Target, a 2'-5' RNA ligase family protein from Mucilaginibacter: MLKNKDVLFILEPSDTLKQKVAAMKTEVANTIGAYESRYSKAHITLWDAANLSPYLIDHLISVNEKYVRAIRPQTLVAGGLNSFSEKFPYTVFIPLEETSTIDKWFNELYNAIKQKKRTPHITIAKGLQLEQRHSIFRLFTDLKINESFTPNGITVLVRDTFDHNSHWKPHKTLYFNQ

Starting binder, a 76-residue minibinder: MDREELIEEFERQSEENNRKVEDVFKKYPDGNGDDMDPDDEDELFRLLDKVQEFNELFERFFFDLFDDEDDFDIFN

Folding the sequences together gives this model.
Amino acid sequence: MLKNKDVLFILEPSDTLKQKVAAMKTEVANTIGAYESRYSKAHITLWDAANLSPYLIDHLISVNEKYVRAIRPQTLVAGGLNSFSEKFPYTVFIPLEETSTIDKWFNELYNAIKQKKRTPHITIAKGLQLEQRHSIFRLFTDLKINESFTPNGITVLVRDTFDHNSHWKPHKTLYFNQ
Amino acid sequence: MDREELIEEFERQSEENNRKVEDVFKKYPDGNGDDMDPDDEDELFRLLDKVQEFNELFERFFFDLFDDEDDFDIFN
């Protein structure tokens, strides 16, 4: 029986930024205890969907790939610390620098995958109570992250929708214009 | 309807949605979208939207199936 899968499209940051985020998540866990997304690796989520047939996933990816390969890579800059302060439970994240060039590039990217644009960010912690959010901002008062990176494509991850032991696994990379 | 019945209905509707996708893409064996015409691309993304609407409706009743309680999110 073919099993439906969840699908996730991400941009991967540099190894340097992944290491810095992993260290930050360790400090957060030492300060507030277990929290949602404690063990996830640094990434920028572009799009996700649950419970798709493998057949739909393959066609979706194939259509997206032909438009994604025309996109030129763009250098992105991650730094600072912010929160979606209007949405409870709270999320603390590293934002991306917003320039007209970067904004236009994300518009082009979202047009290529035919999905509604989301605010790009790298999650540090989610599912937070207000006091936990305050603790995290106090912990990182002297944060000095300012990291440039240039993703080579979109990483597509899949997991089995109904298998509790399933983890996100690399499925394909949709490469930008090389 | 109890939880097990809701899960069974969710799976049944998922299979029906899969068949609708398969019917659209019989023209494109091997999952190759490079030759897909724009009308078929539009239909693909309309079907995707319907699948996501269906999943969202059922998530209100199956919330704990998609809850990330084990502290694993991405790449475990």
């Amino acid at each position: 029986m073919l099993k439906n899968k969840d699908v996730l499209f991400i941009l991967e940051p540099s190894d340097t930024l992944k290491q810095k985020v992993a260290a930050m998540k360790t400090e957060v866990a030492n300060t507030i205890g277990a929290y949602e997304s404690r063990y996830s690796k640094a990434h920028i989520t572009l799009w996700d969907a649950a419970n798709l047939s493998p057949y739909l996933i393959d066609h979706l990816i194939s259509v997206n790939e032909k438009y994604v390969r025309a996109i030129r890579p763009q250098t992105l800059v991650a730094g600072g610390l912010n929160s979606f302060s209007e949405k409870f439970p709270y999320t603390v994240f590293i934002p991306l620098e917003e320039t007209s060039t970067i904004d236009k590039w994300f518009n082009e990217l979202y047009n290529a995958i035919k999905q509604k644009k989301r605010t790009p960010h790298i999650t540090i912690a989610k599912g937070l109570q207000l006091e936990q959010r305050h603790s995290i901002f106090r912990l990182f008062t002297d944060l000095k992250i300012n990291e440039s990176f240039t993703p080579n494509g979109i990483t597509v991850l899949v997991r089995d929708t109904f298998d509790h032991n399933s983890h996100w696994k690399p499925h394909k990379t949709l490469y930008f214009n090389q | 309807m109890d939880r097990e019945e809701l899960i069974e209905e969710f799976e049944r509707q998922s299979e029906e949605n899969n068949r609708k996708v398969e019917d659209v893409f019989k023209k494109y064996p091997d999952g190759n979208g490079d030759d897909m015409d724009p009308d078929d691309e539009d239909e693909l993304f309309r079907l995707l939207d319907k699948v996501q609407e269906f999943n969202e409706l059922f998530e209100r009743f199956f919330f704990d199936l998609f809850d990330d309680e084990d502290d694993f999110d991405i790449f475990n």

The site centred on a target helix bearing Tyr55, Leu56, His59, Leu60 and Val63, with Trp47 and Leu52 nearby and Lys66, Arg69 and Lys114 at its edge. The binder covered it with two helices and their connecting loop, while its tail reached toward target Leu157 and Trp168. All structures were computed, and each effect came from comparing predicted interfaces, not from measurement. Every mutant was made from the best design so far, called the parent.

## Mutant 1: N18Q/E41D/F75Y

Against the parent, N18Q/E41D/F75Y was predicted to leave a poorer binder. Binder Asn18 had hydrogen-bonded to target Asn4 and Ser53, Glu41 had formed salt bridges with target Lys66 and Lys114, and Phe75 had lain against target Lys41 and Leu157. The shorter aspartate may have fallen short of the lysines, but the mutant could not be placed reliably, and no mutation could be singled out.

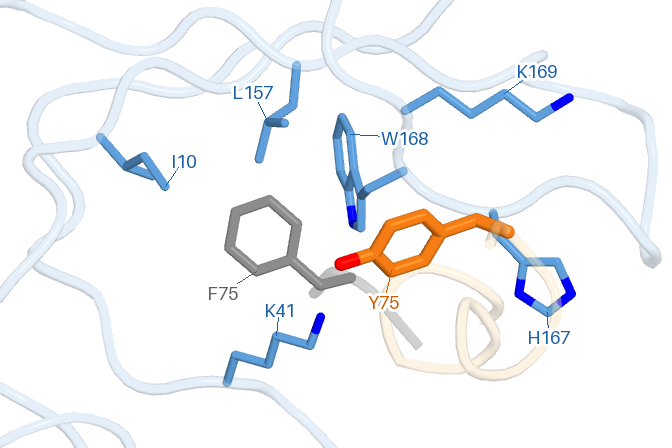
F75Y overlaid on the parent's pose near target Lys41, Leu157 and Trp168, with the old side chain gray, the new one orange and target residues blue. These views use one predicted model apiece and draw its polar contacts as dashes; only those that persist from model to model count as bonds in the text.

## Mutant 2: G33M/M36Y/L65Y

G33M/M36Y/L65Y made the predicted interaction much weaker than the parent's, with no dependable pose. In the connecting loop, the backbone of Gly33 had bonded to target Ser62 and Lys66, and Met36 had rested on target His59 and Val63. Binder Leu65 had only grazed the target. Glycine permits close approaches and unusual backbone angles, so its loss was a plausible, though unisolated, cause.

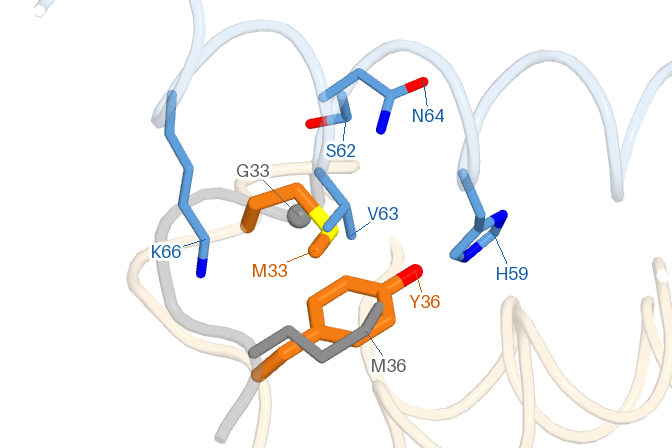
G33M and M36Y overlaid on the parent's pose beside target His59, Ser62, Val63 and Lys66.

## Mutant 3: L44H

L44H was a large predicted regression from the parent. Leu44, on the binder's second helix, had packed against target Leu56, His59 and Val63. No reliable pose emerged with histidine, whose flat, polar ring probably suited this largely hydrophobic surface poorly.

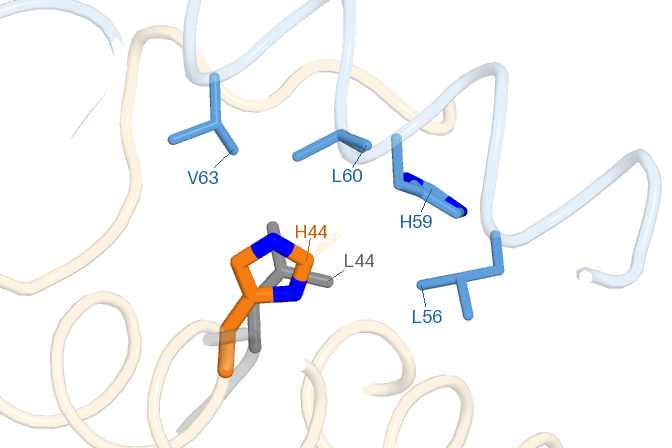
L44H among target Leu56, His59, Leu60 and Val63.

## Mutant 4: V21I

Following V21I, the target was expected to be bound about as well as by the parent, which was retained. Val21, on the binder's first helix, had touched target Tyr55 and Leu56; isoleucine kept only Leu56. Binder Leu44 lost target His59 and the tail's contacts rearranged, so the extra methyl group brought no evident net benefit.

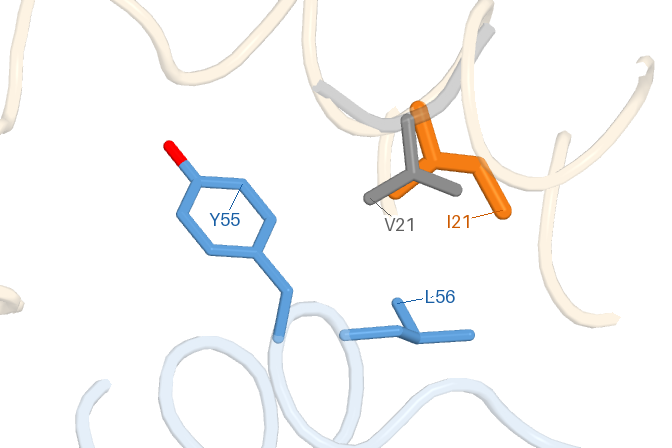
V21I beside target Tyr55 and Leu56.

## Mutant 5: L48G

The computed effect of L48G on binding was a large reduction from the parent, and the pose became uncertain. Binder Leu48 had sat against target Trp47, Leu52 and Leu60. Glycine removed that packing, but it also favors helices poorly, so the cost may have come from loosening the second helix.

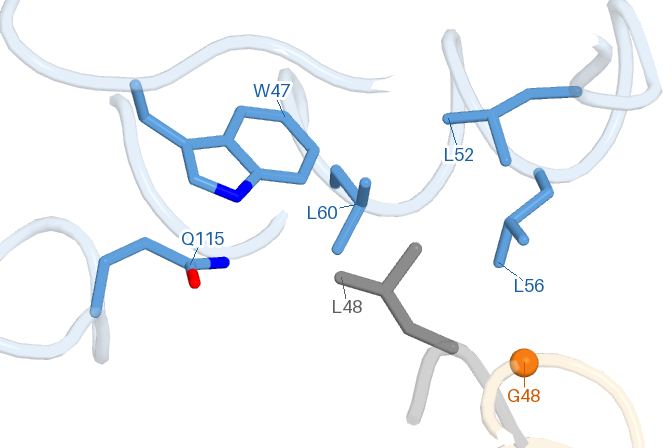
L48G facing target Trp47, Leu52 and Leu60.

## Mutant 6: N18Q/F45D/F75L

N18Q/F45D/F75L was predicted to give a poorer binder than the parent. Binder Gln18 exchanged the hydrogen bonds to target Asn4 and Ser53 for one to the Leu2 backbone. Asp45 held no lasting contact where phenylalanine had covered target Leu60, Val63 and Lys114, and Leu75 left target Lys41 and Leu157. The binder shifted, losing backbone hydrogen bonds to target Tyr55, His59 and Ser62. Charge on a hydrophobic patch was a likely liability, though not tested alone.

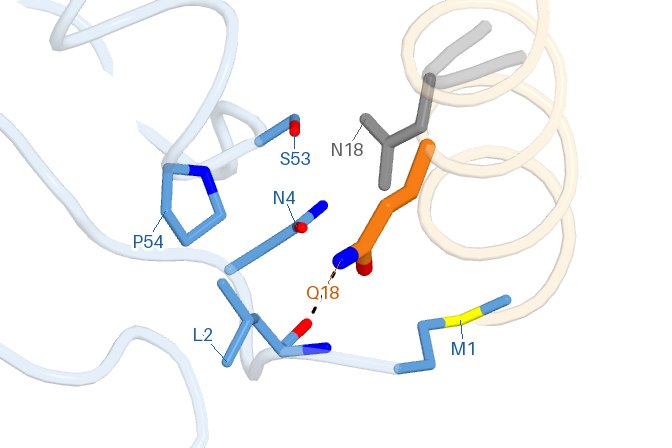
N18Q near target Met1, Leu2, Asn4 and Ser53.

## Mutant 7: F45H/L48F/Q52R

Relative to the parent, F45H/L48F/Q52R weakened the modelled interaction. All lay along the binder's second helix, where Phe45 and Leu48 had shared target Leu60 and Gln52 had touched target Ala49. Added polarity at 45 or bulk at 48 could have spoiled the fit, but without a trustworthy pose this remained conjecture.

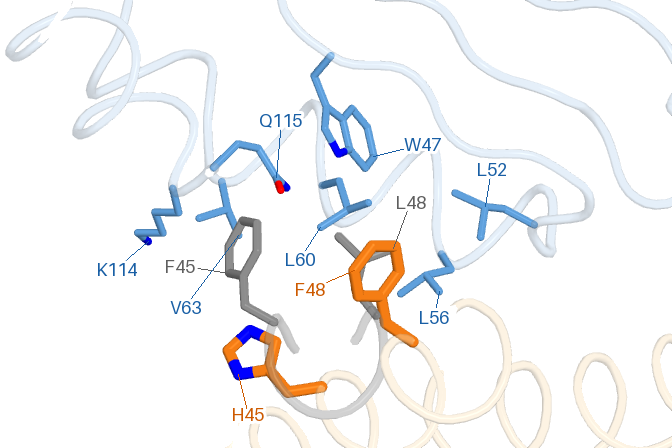
L48F and F45H near target Trp47, Leu60, Val63 and Lys114.

## Mutant 8: E11K

E11K was a large predicted improvement, and the mutant became the parent. Glu11, on the binder's first helix, had packed against target Phe162; lysine kept that contact and also reached target Leu2. Its longer hydrocarbon stem may have bridged the two, and a positive charge may have eased repulsion within this very acidic binder. The gain came although binder Asp73 lost its salt bridge to target Lys126, and the contacts explained its size only partly.

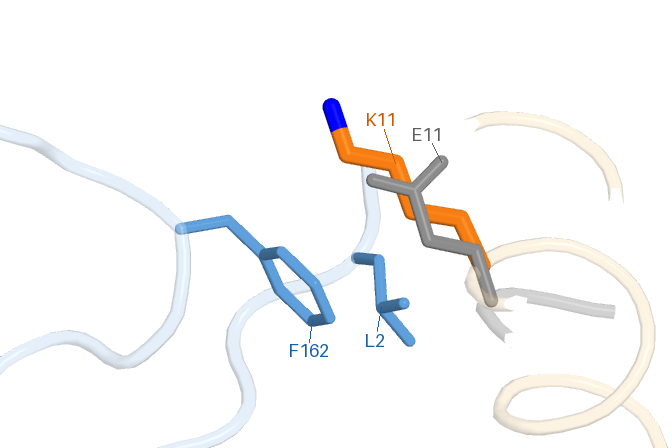
E11K with target Leu2 and Phe162.

## Mutant 9: S14T/D34W/Q52R

After S14T/D34W/Q52R, predicted binding was about the same as the parent's, and the mutations were set aside. Binder Thr14 preserved the hydrogen bond to target Asn51 and added contact with Leu2. Trp34 traded a salt bridge with target Arg69 for packing on Glu65, Lys66 and Arg69. Arg52 bonded to the backbone of target Asp48 but approached the like-charged Arg118. Gains and losses may have cancelled.

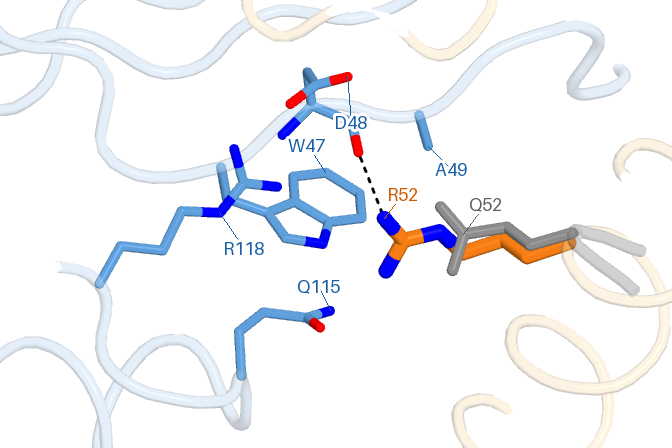
Q52R near target Trp47, Asp48, Ala49 and Arg118.

## Mutant 10: L48M

Judged against the parent, L48M sharply reduced predicted binding. Binder Leu48 had contacted target Trp47 and Leu52, whereas methionine left Trp47 and lay against Leu52, Leu56 and Leu60. The pose moved, breaking the binder's backbone hydrogen bonds to target Tyr55, His59 and Ser62. The longer side chain apparently found its packing at the expense of the wider fit.

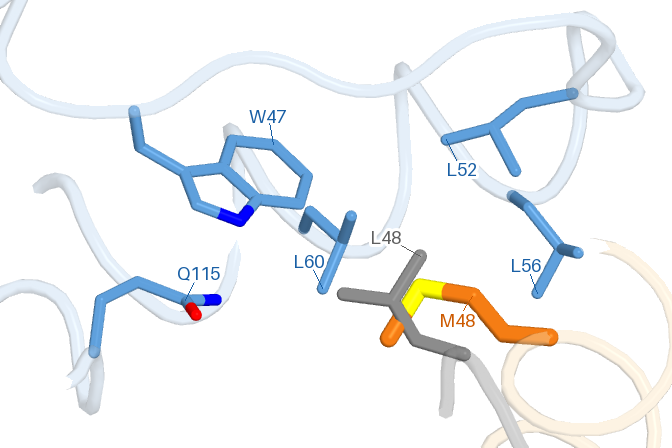
L48M among target Trp47, Leu52, Leu56 and Leu60.

## Mutant 11: V21N/F25L/M36Y

V21N/F25L/M36Y was predicted to yield a better binder, and replaced the parent. Binder Asn21 gave up contact with target Leu56. Leu25 packed against target Tyr55, Leu56 and His59, where Phe25 had offered a backbone hydrogen bond to Tyr55. Tyr36 turned methionine's packing on target His59 into a hydrogen bond, while touching Val63 and bonding through its backbone to Lys66. Both Leu25 and Tyr36 seemed to complement the target helix, but the credit belonged to the set.

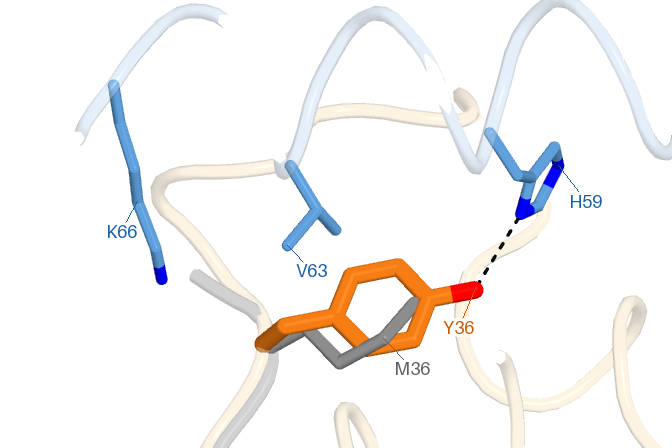
M36Y beside target His59, Val63 and Lys66.

## Mutant 12: E22F/P29D/D70S

E22F/P29D/D70S made the computed interaction much weaker than the parent's. Binder Phe22 packed on target Tyr55, which glutamate had only brushed; residue 29 stayed marginal and residue 70 made no persistent contact. Binder Asp34, however, lost its salt bridge to target Arg69. Removing proline may have relaxed the connecting loop, though the contacts gave no clear account of so large a loss.

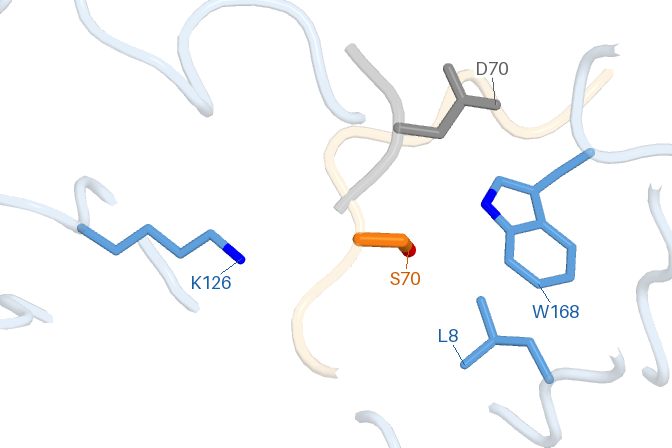
D70S near target Leu8, Lys126 and Trp168, with the parent overlaid on the new pose.

## Mutant 13: L25E/L65I/E69D

In the prediction, L25E/L65I/E69D marked a steep regression from the parent. Binder Glu25 hydrogen-bonded to target Ser53 and kept Tyr55, but gave up leucine's packing on Leu56 and His59. In the tail, previously unengaged positions found the target: Ile65 met Phe162, and Asp69 skimmed Arg159 and Trp168. A carboxylate replacing hydrophobic cover at 25 was the likeliest cause, although it was not isolated.

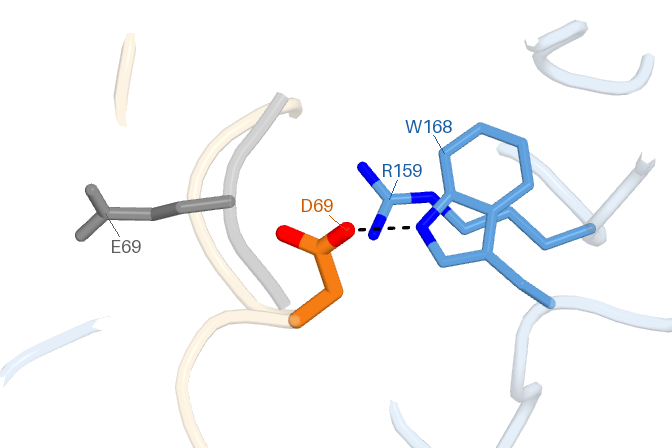
E69D near target Arg159 and Trp168, with the parent overlaid on the new pose.

## Mutant 14: V51I/D68N/I74L

Following V51I/D68N/I74L, the target was predicted to be held about as well as before, and the parent stood. Binder Ile51 still touched target Leu52, and Leu74 matched isoleucine's contacts with target His43, Leu157 and Trp168, as might be expected of conservative exchanges. Binder Asn68 gained a hydrogen bond to target Arg159, while Leu44 lost target Val63.

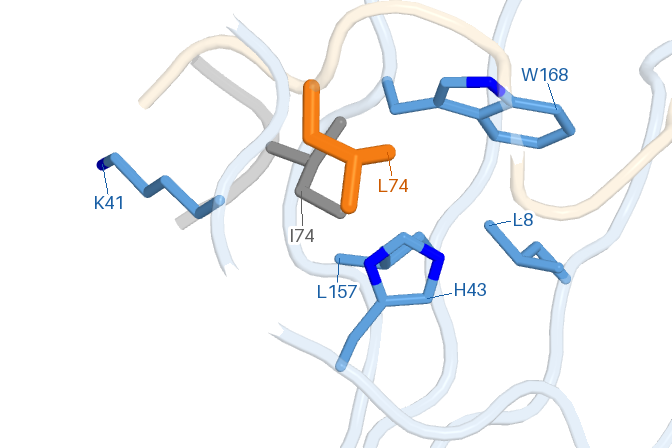
I74L among target His43, Leu157 and Trp168.

## Mutant 15: F10Y/L48A/F75A

The modelled effect of F10Y/L48A/F75A was roughly neutral, leaving the parent in place. Binder Tyr10 kept its packing on target Asn51 and Phe162 and added a hydrogen bond to Asn51, while Ala75 released target Lys41. Ala48 lost target Trp47 and Leu52 but retained Leu60. Unlike glycine, alanine supports a helix, and unlike methionine it needs little room, which may explain the tolerance, although compensation by the other mutations remained possible.

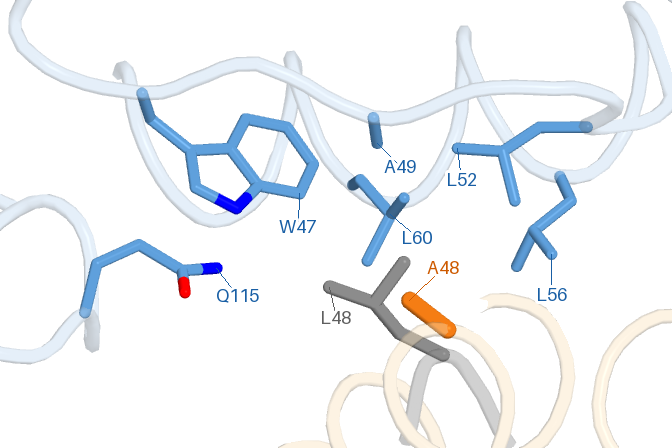
L48A facing target Trp47, Leu52 and Leu60.

## Mutant 16: F10Y/E69K/I74L

F10Y/E69K/I74L was predicted to leave binding essentially unchanged, so the parent was kept. Binder Tyr10 again added a hydrogen bond to target Asn51, and residue 69 stayed unengaged with either charge. Leu74 kept target Trp168 but exchanged His43 and Leu157 for Leu8, suggesting a tail with several comparable resting places.

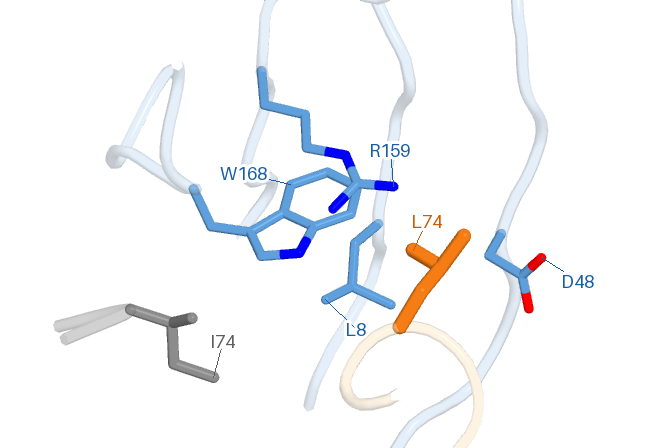
I74L near target Leu8 and Trp168, with the parent overlaid on the new pose.

## Mutant 17: F72L

Relative to the parent, F72L made the predicted interaction neither stronger nor weaker, and was not adopted. Phe72, in the binder's tail, had no stable partner, and leucine merely grazed target Ser40, so there was probably little to lose.

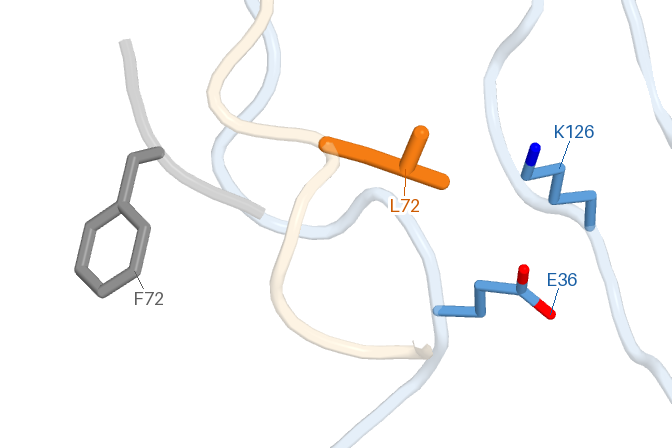
F72L near target Glu36 and Lys126, with the parent overlaid on the new pose.

## The final design

The best design was mutant 11, carrying E11K/V21N/F25L/M36Y. It had a confidently modelled interface and was predicted to bind far better than the starting design.

Final binder: MDREELIEEFKRQSEENNRKNEDVLKKYPDGNGDDYDPDDEDELFRLLDKVQEFNELFERFFFDLFDDEDDFDIFN

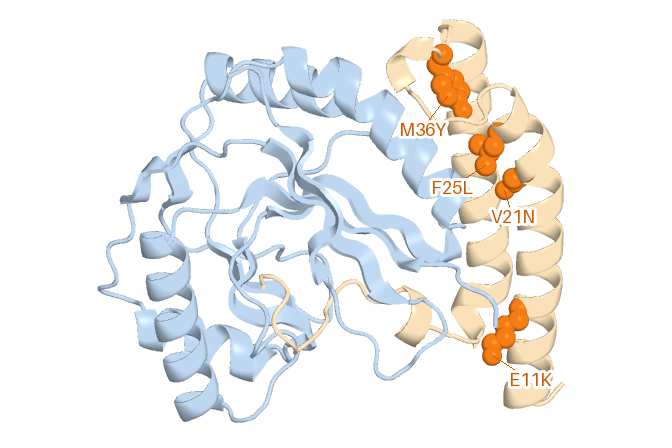
The final complex, with the target pale blue, the binder pale orange and side chains that differ from the start as orange spheres.

The predictions favored hydrophobic cover of the target helix and its surroundings: binder Leu25 over Tyr55, Leu56 and His59, Leu44 and Phe45 over Leu60 and Val63, and Leu48 against Trp47 and Leu52. Histidine at 44 was disfavored on its own, and polar replacements at 25 and 45 appeared only in poorer combinations. Position 48 accepted alanine in one combination, but neither glycine nor methionine alone.

Around this core, the favored design had lysine at 11 against target Leu2 and Phe162, the only gain traced to a single mutation. It also had a hydroxyl at 14 for target Asn51, tyrosine at 36 for target His59, Glu41 for target Lys66 and Lys114, and loop glycines whose backbones met target Ser62. The tail tolerated several substitutions with no net gain. Above all, the predictions favored preserving the seating of the second helix and connecting loop, and avoiding new contacts that displaced them.